# Reading an antibody interface on a phage tail assembly protein

The target is a phage tail assembly protein from Brevibacillus: MKLPLPLEKPLKVDDKEITSLTFDFDKLTGADIINATNEARQISGYSPNEMQSSTFRAVLAAKACGVLYHDLLKLGARDFFRAVTAAHAFLLGMDLKEMEEIEKTEE

The starting binder is an antibody Fv: VH: QITLKESGPTLVKPTQTLTLTCTFSGFLFSLWWVSLSWIRQPPGKALEWLASIFYTGTTFNNPSLKSRLTVTKDTSKNQVVLTMTNMDPVDTATYYCARTDLLDRSGQGIDVWGQGTLVTVSS VL: DIQMTQSPSSLSTSVGDRVTITCRASQGISKYLAWYQQKPGKAPKLLIYAASKLQSGVASRFSGSGSGTDFTFTISSLQPEDVATYFCQQTDDLHYTFGQGTKLEIK

Backbone model:
Amino acid sequence: MKLPLPLEKPLKVDDKEITSLTFDFDKLTGADIINATNEARQISGYSPNEMQSSTFRAVLAAKACGVLYHDLLKLGARDFFRAVTAAHAFLLGMDLKEMEEIEKTEE
Amino acid sequence: QITLKESGPTLVKPTQTLTLTCTFSGFLFSLWWVSLSWIRQPPGKALEWLASIFYTGTTFNNPSLKSRLTVTKDTSKNQVVLTMTNMDPVDTATYYCARTDLLDRSGQGIDVWGQGTLVTVSS
Amino acid sequence: DIQMTQSPSSLSTSVGDRVTITCRASQGISKYLAWYQQKPGKAPKLLIYAASKLQSGVASRFSGSGSGTDFTFTISSLQPEDVATYFCQQTDDLHYTFGQGTKLEIK
Repeated sequence: MKLPLPLEKPLKVDDKEITSLTFDFDKLTGADIINATNEARQISGYSPNEMQSSTFRAVLAAKACGVLYHDLLKLGARDFFRAVTAAHAFLLGMDLKEMEEIEKTEE
Repeated sequence: QITLKESGPTLVKPTQTLTLTCTFSGFLFSLWWVSLSWIRQPPGKALEWLASIFYTGTTFNNPSLKSRLTVTKDTSKNQVVLTMTNMDPVDTATYYCARTDLLDRSGQGIDVWGQGTLVTVSS
Repeated sequence: DIQMTQSPSSLSTSVGDRVTITCRASQGISKYLAWYQQKPGKAPKLLIYAASKLQSGVASRFSGSGSGTDFTFTISSLQPEDVATYFCQQTDDLHYTFGQGTKLEIK
């Protein structure tokens, strides 16, 4: 299922202004997960539980919506957090609604 | 309780511009996973999606009608407005407002519909 | 666009009979398919989502199955109140597309 993220702040990529991202996590394969792991290590180095890191999830979110990781970093903070949360929900097999509720209660 | 109600003219002449308003209640239009959509159904025919809008004002329009459609919002009035230019008799249909919740990873159906309003396009 | 082909276009059967309606997508949509009931002069009512999940408050005689491109909607024992037109819808893409409908009547 394709998941749109309407942006509170438009993202500028090259000469284009993007007002929404569309994530297609269901297209991702095990190869994409391994490649995202390797890319995250290049950015942040190895850590325990690295698939739980914001860096890994951001790399995966970028792959799912067809932008570069560095372009995803240009998102406004709330939009970036939502992108990372979407990747996290996908990895856990959870609804975004379930994930949003968990993150509220853990604060 | 979530409600949606379409309002606007029921008869327009060919070439005129149609303006329909969807008034909603029972939820805040500030959640990024919620969209409001316009969907039409010609008599005896399949439903056709026209456009969707998010609380940010971002819209997605059916490409076959893209230049004719404008969707705007007025959150202070709990309203979303469809404007459709250059109406033609083939555009005669019941027009629905609908709400979609995108948080369900198992896929969303459209669980909240307005009652619909029939718009007839004739001279 | 993802085309949805539904069959039959109409069906006339008796109370208590098993009813089967099929829907085919022009490309794979995984399980992202919904089924609706629509009575004359009324808005569609969601019955089934995600191909097989029953919407809250919907009678258990309604069911759905399938994945990929071929989907089936079933009424296990037709009731008089089930006279309506039934539609499938793909929910894989935000560019929603619908089947042409099946008009169900009682002999």

HC and LC mark the binder's heavy and light chains, and numbering runs sequentially along each chain instead of following an antibody scheme. Every structure and outcome here is a computed prediction, and none comes from an experiment.

The site combines the target's N-terminal stretch, Met1 to Glu8, with Asp26, Arg82 and the segment from Gly93 to Glu100. HC Trp32 and HC Phe54 cover a nonpolar patch formed by target Pro4, Leu5, Pro6 and Leu96, while HC Tyr55 hydrogen bonds to target Glu8 and Arg82. The third heavy-chain binding loop, CDR-H3, runs beside target Gly93 to Lys97, and the light chain holds target Met1 and Lys2.

Each step mutates the current lead, the best design so far.

## Step 1: HC Gln108→Leu

HC Gln108→Leu, in CDR-H3, is predicted to be damaging. The glutamine only grazes target Met1, yet the leucine variant cannot be placed on the target with confidence. So faint a contact does not explain the result. The starting design remains the current lead.

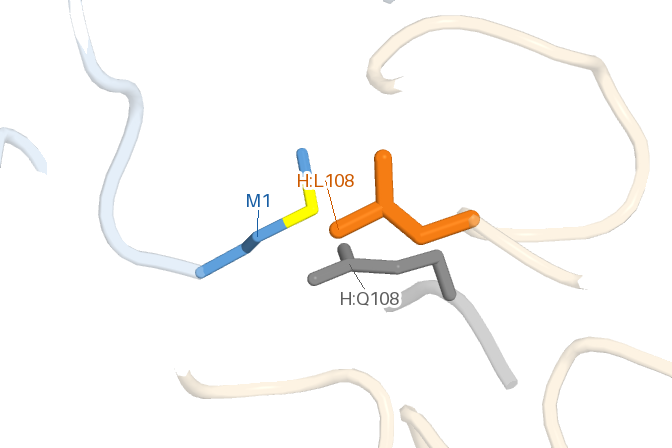
HC Gln108→Leu beside target Met1, with the old side chain gray, the new one orange and the target blue. The close-ups each come from a single predicted structure, whose polar contacts are dashed; the text counts only contacts that most of the models share.

## Step 2: HC Thr58→His, HC Phe60→Asp and HC Gln108→Leu

Together, HC Thr58→His, HC Phe60→Asp and HC Gln108→Leu are predicted to be advantageous. In CDR-H2, HC Thr58 only brushes the target, whereas the longer histidine hydrogen bonds to target Thr19 and rests against Thr19 and Ser20. Neither HC Asp60 nor HC Leu108 makes a lasting contact, and LC Tyr32 loses its hydrogen bond to the target Met1 backbone.

The histidine offers a plausible explanation, but its effect is not isolated. All three mutations are carried forward, including the leucine that fares badly alone.

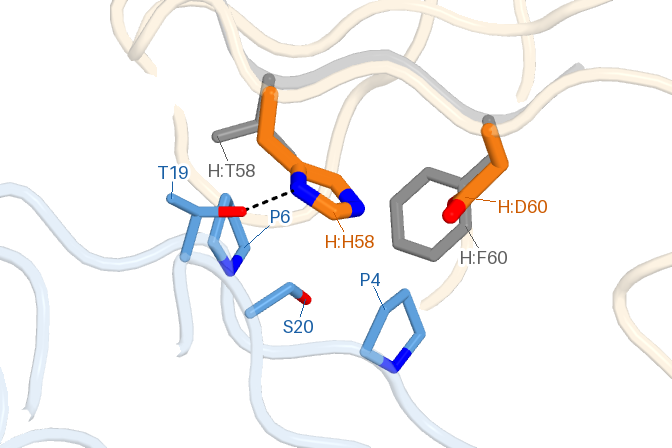
HC Thr58→His and HC Phe60→Asp with target Pro4, Pro6, Thr19 and Ser20.

## Step 3: HC Asp104→Ser

HC Asp104→Ser is predicted to be tolerated, with no clear change. This CDR-H3 aspartate lies against target Asp95, bringing two negative charges together. Serine removes that pairing but finds no stable contact of its own, so relief of repulsion may be offset by lost packing. The mutation is not kept.

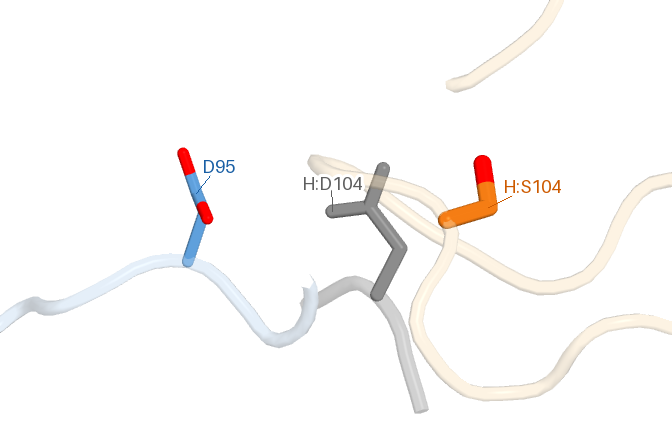
HC Asp104→Ser beside target Asp95.

## Step 4: LC Asp93→Glu

In CDR-L3, LC Asp93→Glu is predicted to be advantageous. Both acids form a salt bridge with target Lys2, but glutamate, one methylene longer, also packs against the lysine. LC Asp92 gains its own salt bridge to that residue, suggesting a better fit around the positive charge.

Elsewhere, HC Asp104 no longer crowds the charge of target Asp95, and LC Leu94 loses its packing on target Pro4. This variant becomes the current lead.

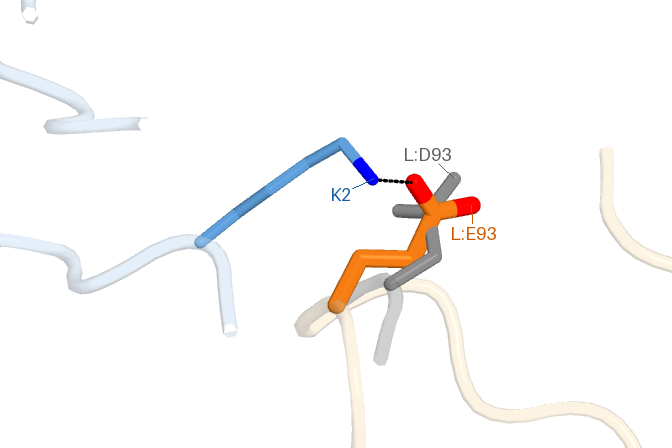
LC Asp93→Glu beside target Lys2.

## Step 5: HC Arg105→Tyr

HC Arg105→Tyr is predicted to be damaging. In the current lead, this CDR-H3 arginine lies against target Asp95 and forms a salt bridge with Glu98. Tyrosine instead meets the nonpolar target residues Ala89 and Leu96, while LC Tyr32 gains a hydrogen bond to target Asp26. These gains apparently cannot replace a positive charge beside an acidic segment, and the arginine stays.

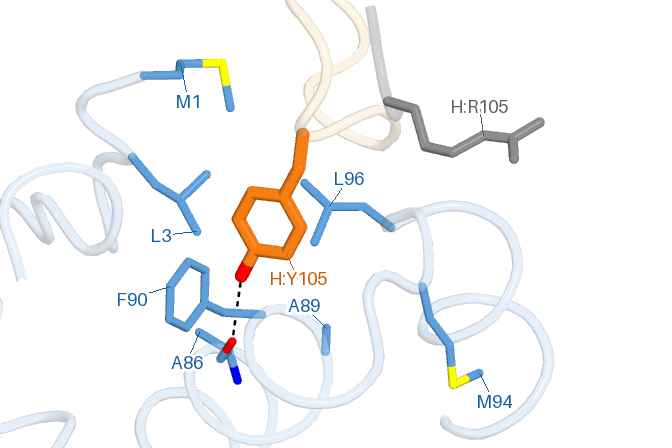
HC Arg105→Tyr near target Ala89, Met94 and Leu96, with the old binder laid onto the new pose.

## Step 6: HC Phe54→Tyr, HC His58→Asn and LC Tyr96→Trp

Combining HC Phe54→Tyr, HC His58→Asn and LC Tyr96→Trp is predicted to be severely damaging. No reliable pose emerges, so only the old contacts can guide us. HC Phe54 covers target Pro4 and Pro6, where an added hydroxyl may fit poorly, and asparagine may fail to reach target Thr19 as HC His58 does. LC Tyr96 has no consistent contact. Any of the three could be responsible, and none is kept.

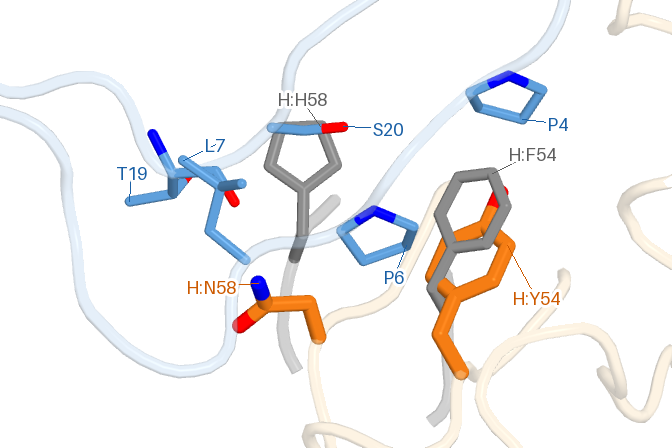
HC His58→Asn and HC Phe54→Tyr with target Pro4, Pro6, Leu7, Thr19 and Ser20.

## Step 7: HC His58→Val and LC Tyr32→Gln

The pair HC His58→Val and LC Tyr32→Gln is predicted to be strongly damaging. Valine cannot supply the histidine's hydrogen bond to target Thr19, and glutamine removes the CDR-L1 ring that rests on target Met1. The variant's placement is too uncertain to show new contacts, and the two effects cannot be separated. The current lead stands.

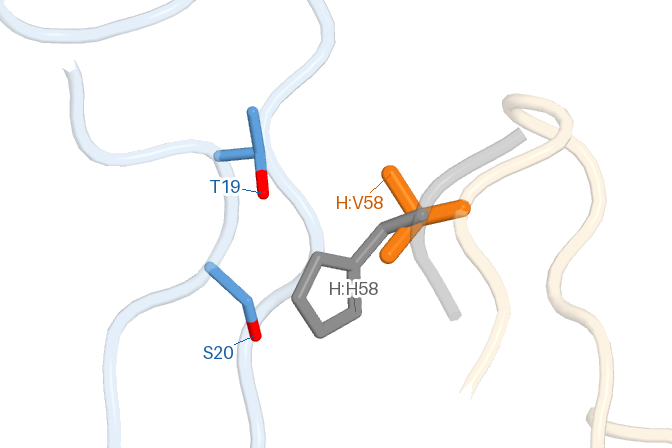
HC His58→Val beside target Thr19 and Ser20.

## Step 8: HC Asp101→Val and HC Asp104→Ser

Made together in CDR-H3, HC Asp101→Val and HC Asp104→Ser are predicted to be advantageous. HC position 101 has no persistent target contact before or after. HC Asp104 only skims the target, but the serine nestles against target Leu3 and Leu96, hydrogen bonds to the Met94 and Leu96 backbones, and uses its own backbone to bond to Asp95. HC Trp33 and HC Arg105 gain contacts, although HC Leu103 loses packing on target Leu96 and LC Asp92 loses its salt bridge.

Serine alone is neutral in step 3, on an earlier lead, so its value seems to depend on context. Removing both negative charges may let the loop settle against this acidic segment. Both mutations are carried forward.

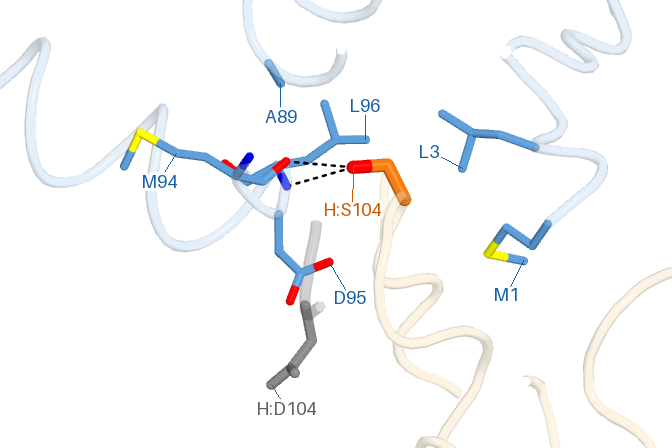
HC Asp104→Ser near target Leu3, Met94, Asp95 and Leu96, with the old binder laid onto the new pose.

## Step 9: LC Tyr32→Ser

LC Tyr32→Ser is predicted to be damaging. The tyrosine spans target Met1 and Asp26, packing against and hydrogen bonding to each. Serine keeps the Met1 contacts but loses those with Asp26, which suggests that the hydroxyl needs the ring's reach. HC Arg105 also loses contacts with target Gly93 and Met94. The tyrosine is retained.

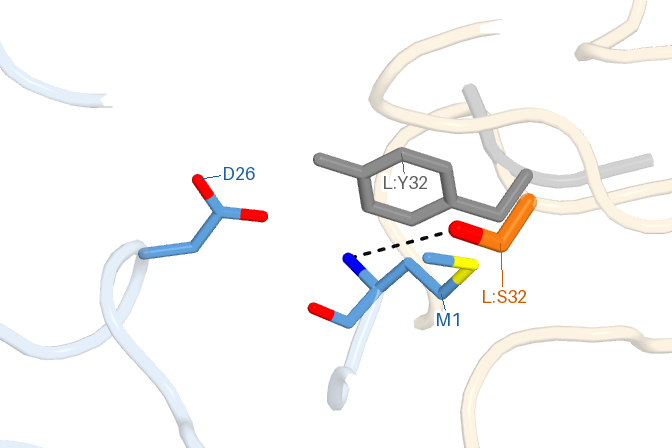
LC Tyr32→Ser with target Met1 and Asp26.

## Step 10: HC Thr56→His

The CDR-H2 mutation HC Thr56→His is predicted to be severely damaging. Threonine fits against target Pro6, Leu7 and Glu8, whereas the histidine variant has no dependable pose. Its ring may be too bulky for a position so close to the target chain. The threonine stays.

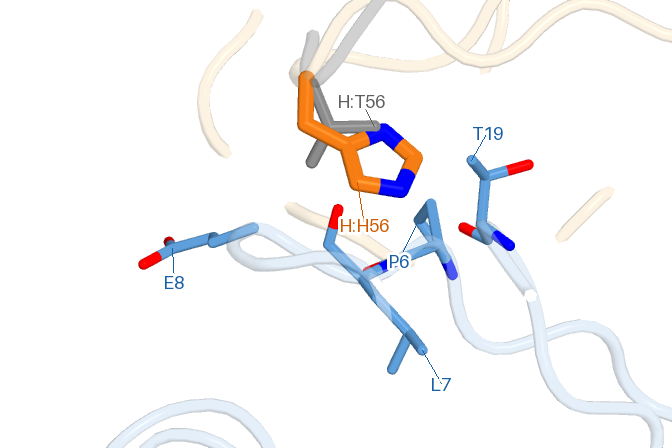
HC Thr56→His near target Pro6, Leu7, Glu8 and Thr19, with the variant laid onto the earlier design's pose.

## Step 11: HC Leu102→Gly

HC Leu102→Gly is predicted to be highly damaging. This CDR-H3 leucine touches target Met1 in the current lead, and without it the complex cannot be modelled confidently. Glycine removes a nonpolar side chain and makes the backbone more flexible, either of which could unsettle the loop. The mutation is dropped.

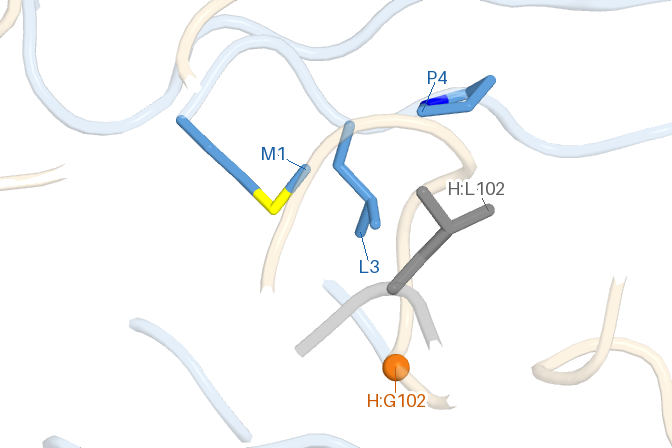
HC Leu102→Gly near target Met1, Leu3 and Pro4, with the variant laid onto the earlier design's pose.

## Step 12: LC His95→Pro

In CDR-L3, LC His95→Pro is predicted to be advantageous. Neither residue holds a contact with the target, and the gains appear in CDR-H3. HC Leu102 now packs against target Leu3, HC Leu103 forms a main-chain hydrogen bond with target Leu96, and HC Arg105 rests on target Asp95.

Proline restricts its backbone and may help position the neighbouring heavy-chain loop, though the contacts do not establish this. It joins the current lead.

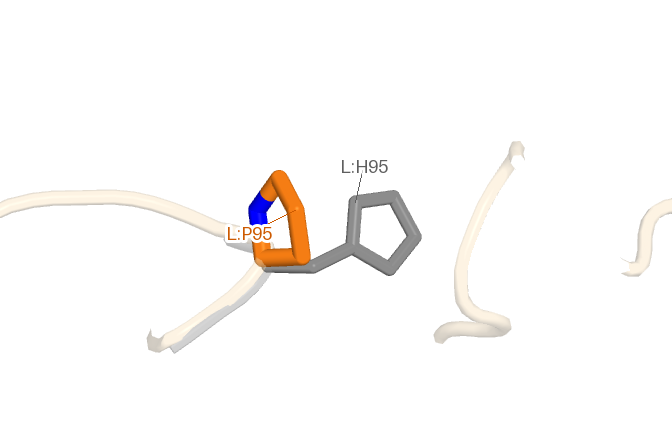
LC His95→Pro, with no target residue close enough to be drawn.

## Step 13: HC Trp32→Phe, HC Phe54→Tyr and LC Tyr96→Pro

As a set, HC Trp32→Phe, HC Phe54→Tyr and LC Tyr96→Pro are predicted to be strongly damaging. The smaller ring at HC position 32, in CDR-H1, keeps target Leu5, Pro6 and Leu96 but loses Leu3 and Arg82. HC Tyr54 keeps target Pro6 but loses Pro4, and LC Pro96 lacks even the tyrosine's faint contacts. HC Leu102 and HC Leu103 lose packing too.

Thinner coverage of the nonpolar patch is a likely cause, though no single mutation can be blamed. None is kept.

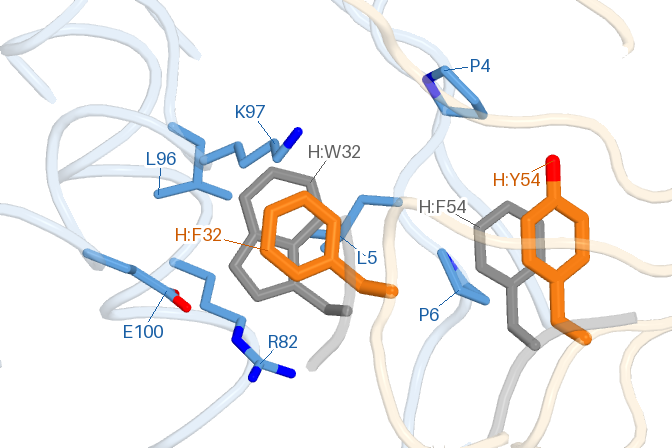
HC Trp32→Phe and HC Phe54→Tyr with target residues including Pro4, Leu5, Pro6, Arg82 and Leu96.

## Step 14: LC Tyr96→Leu

On its own, LC Tyr96→Leu is predicted to be damaging. The tyrosine just brushes target Met1 and Pro4, and leucine makes no lasting contact. That small difference hardly explains the outcome, although the ring might support nearby binder loops. The current lead is unchanged.

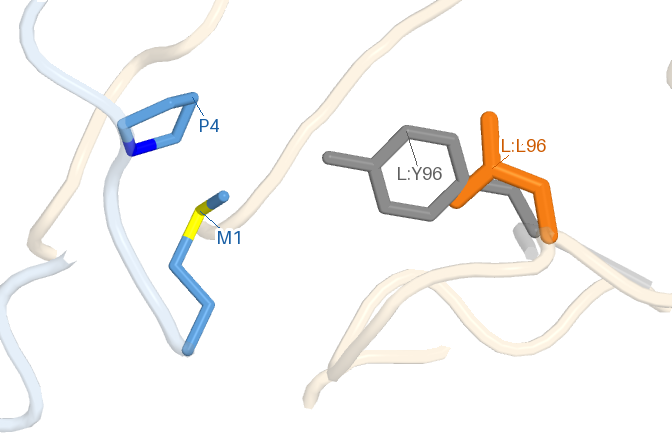
LC Tyr96→Leu with target Met1 and Pro4.

## Step 15: LC Tyr32→Pro and LC Asp92→Phe

Pairing LC Tyr32→Pro with LC Asp92→Phe is predicted to be severely damaging. Proline still touches target Met1 but loses the hydrogen bonds to Met1 and Asp26. Phenylalanine lies against target Met1 and Lys2, without the aspartate's salt bridge and main-chain hydrogen bond to Lys2. HC Leu103 also loses its bond to target Leu96. Nonpolar contact seems a poor substitute for this polar network, and both mutations are discarded.

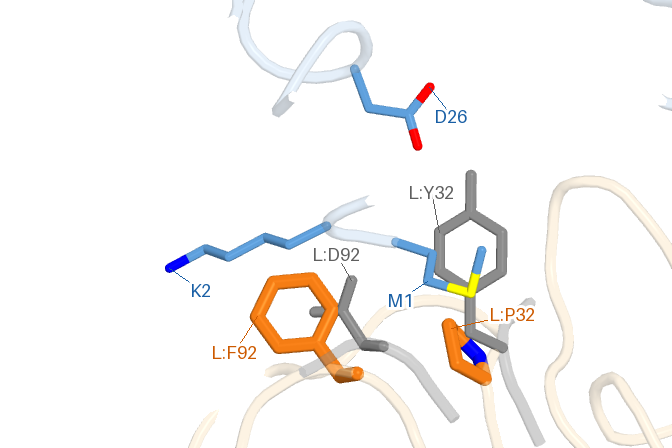
LC Asp92→Phe and LC Tyr32→Pro with target Met1, Lys2 and Asp26.

## Step 16: HC Leu28→Pro

HC Leu28→Pro is predicted to be tolerated, leaving the design about level. Neither side chain at this CDR-H1 position engages the target consistently, which fits a neutral result. The current lead keeps its leucine.

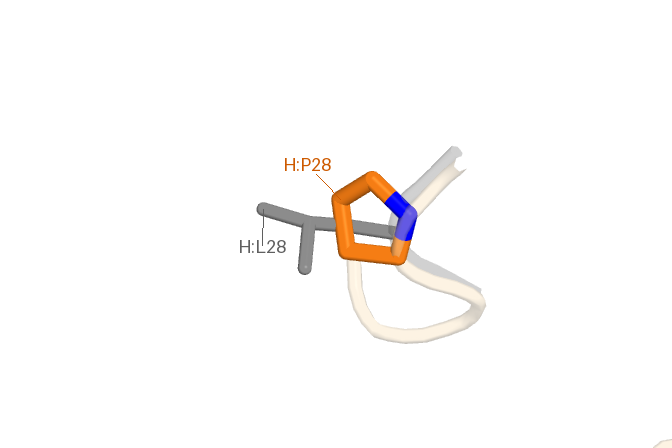
HC Leu28→Pro, with no target residue near enough to be shown.

## Step 17: HC Ser106→Asn

Within CDR-H3, HC Ser106→Asn is predicted to be damaging. Serine hydrogen bonds to target Asp95 through both its backbone and its hydroxyl, whereas asparagine merely grazes target Met1 and Asp95. HC Trp33 and HC Leu102 also lose packing. Asparagine can donate hydrogen bonds too, so the problem is probably size and geometry. The serine stays.

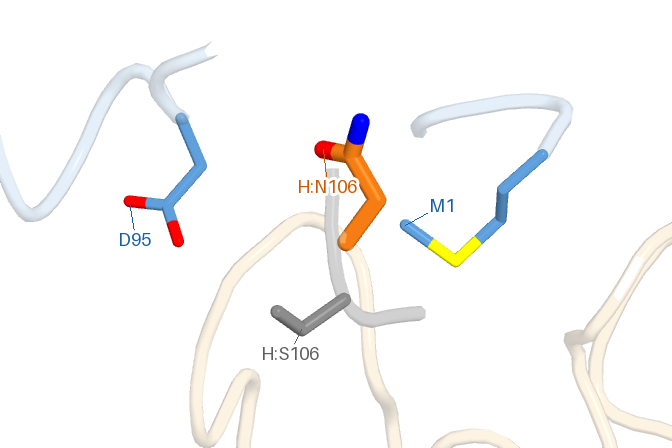
HC Ser106→Asn with target Met1 and Asp95.

## Step 18: LC Thr91→Trp

LC Thr91→Trp is predicted to be damaging. The CDR-L3 threonine lightly touches target Met1, and the much larger tryptophan finds no stable target contact. Meanwhile HC Trp33, HC Leu102 and HC Leu103 lose packing on target Leu96, Pro4 and Asp95, respectively. The added bulk may displace the heavy-chain loops, and the mutation is not kept.

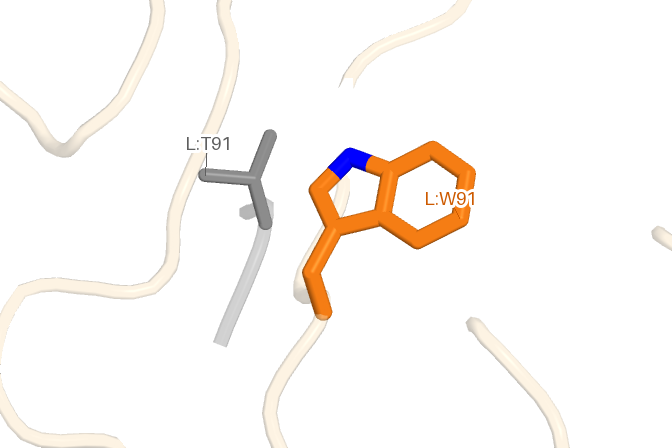
LC Thr91→Trp, with no target residue close enough to appear.

## The resulting design

The best design overall comes from step 12: VH: QITLKESGPTLVKPTQTLTLTCTFSGFLFSLWWVSLSWIRQPPGKALEWLASIFYTGHTDNNPSLKSRLTVTKDTSKNQVVLTMTNMDPVDTATYYCARTVLLSRSGLGIDVWGQGTLVTVSS VL: DIQMTQSPSSLSTSVGDRVTITCRASQGISKYLAWYQQKPGKAPKLLIYAASKLQSGVASRFSGSGSGTDFTFTISSLQPEDVATYFCQQTDELPYTFGQGTKLEIK

It carries HC Thr58→His, Phe60→Asp, Asp101→Val, Asp104→Ser and Gln108→Leu, together with LC Asp93→Glu and His95→Pro. It is predicted to be far better than the start, and its interface is modelled with confidence.

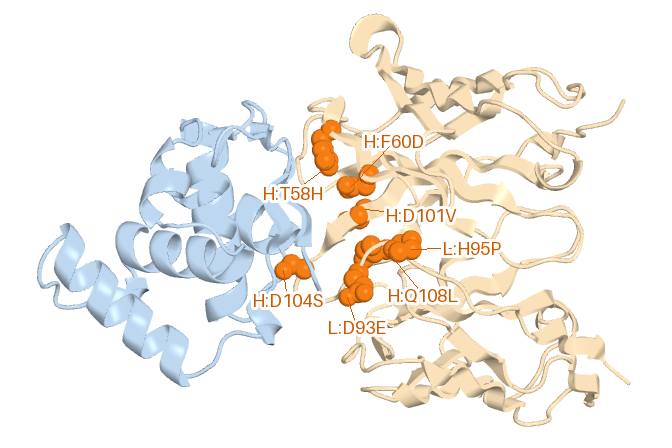
The whole final complex, with the target pale blue, the binder pale orange and the side chains that differ from the start as orange spheres.

## What this target wants from a binder

Over target Leu3 to Pro6 and Leu96, the predictions favor large nonpolar side chains, supplied by HC Trp32, Trp33, Phe54 and Leu102. At the edge of this patch they favor a compact HC Thr56, with hydrogen bonds from HC Tyr55 to target Glu8 and Arg82 and from HC His58 to target Thr19. Of these, only HC Thr56 and HC Leu102 are tested individually.

Along target Gly93 to Leu96, the preferred CDR-H3 sheds negative charge and offers hydrogen bonds. It has small serines at HC 104 and 106, a positive HC Arg105, and main-chain pairing through HC Leu103. At the target's N-terminus, the predictions favor LC Tyr32 bridging target Met1 and Asp26, and acids at LC 92 and 93 around target Lys2, with the longer glutamate at LC 93. LC Pro95 and LC Tyr96 are also favored despite little or no direct contact.

The predictions argue against extra bulk at HC 56, HC 106 and LC 91, against stripping down HC Leu102 or LC Tyr32, and against trading the charged contacts for aromatic packing.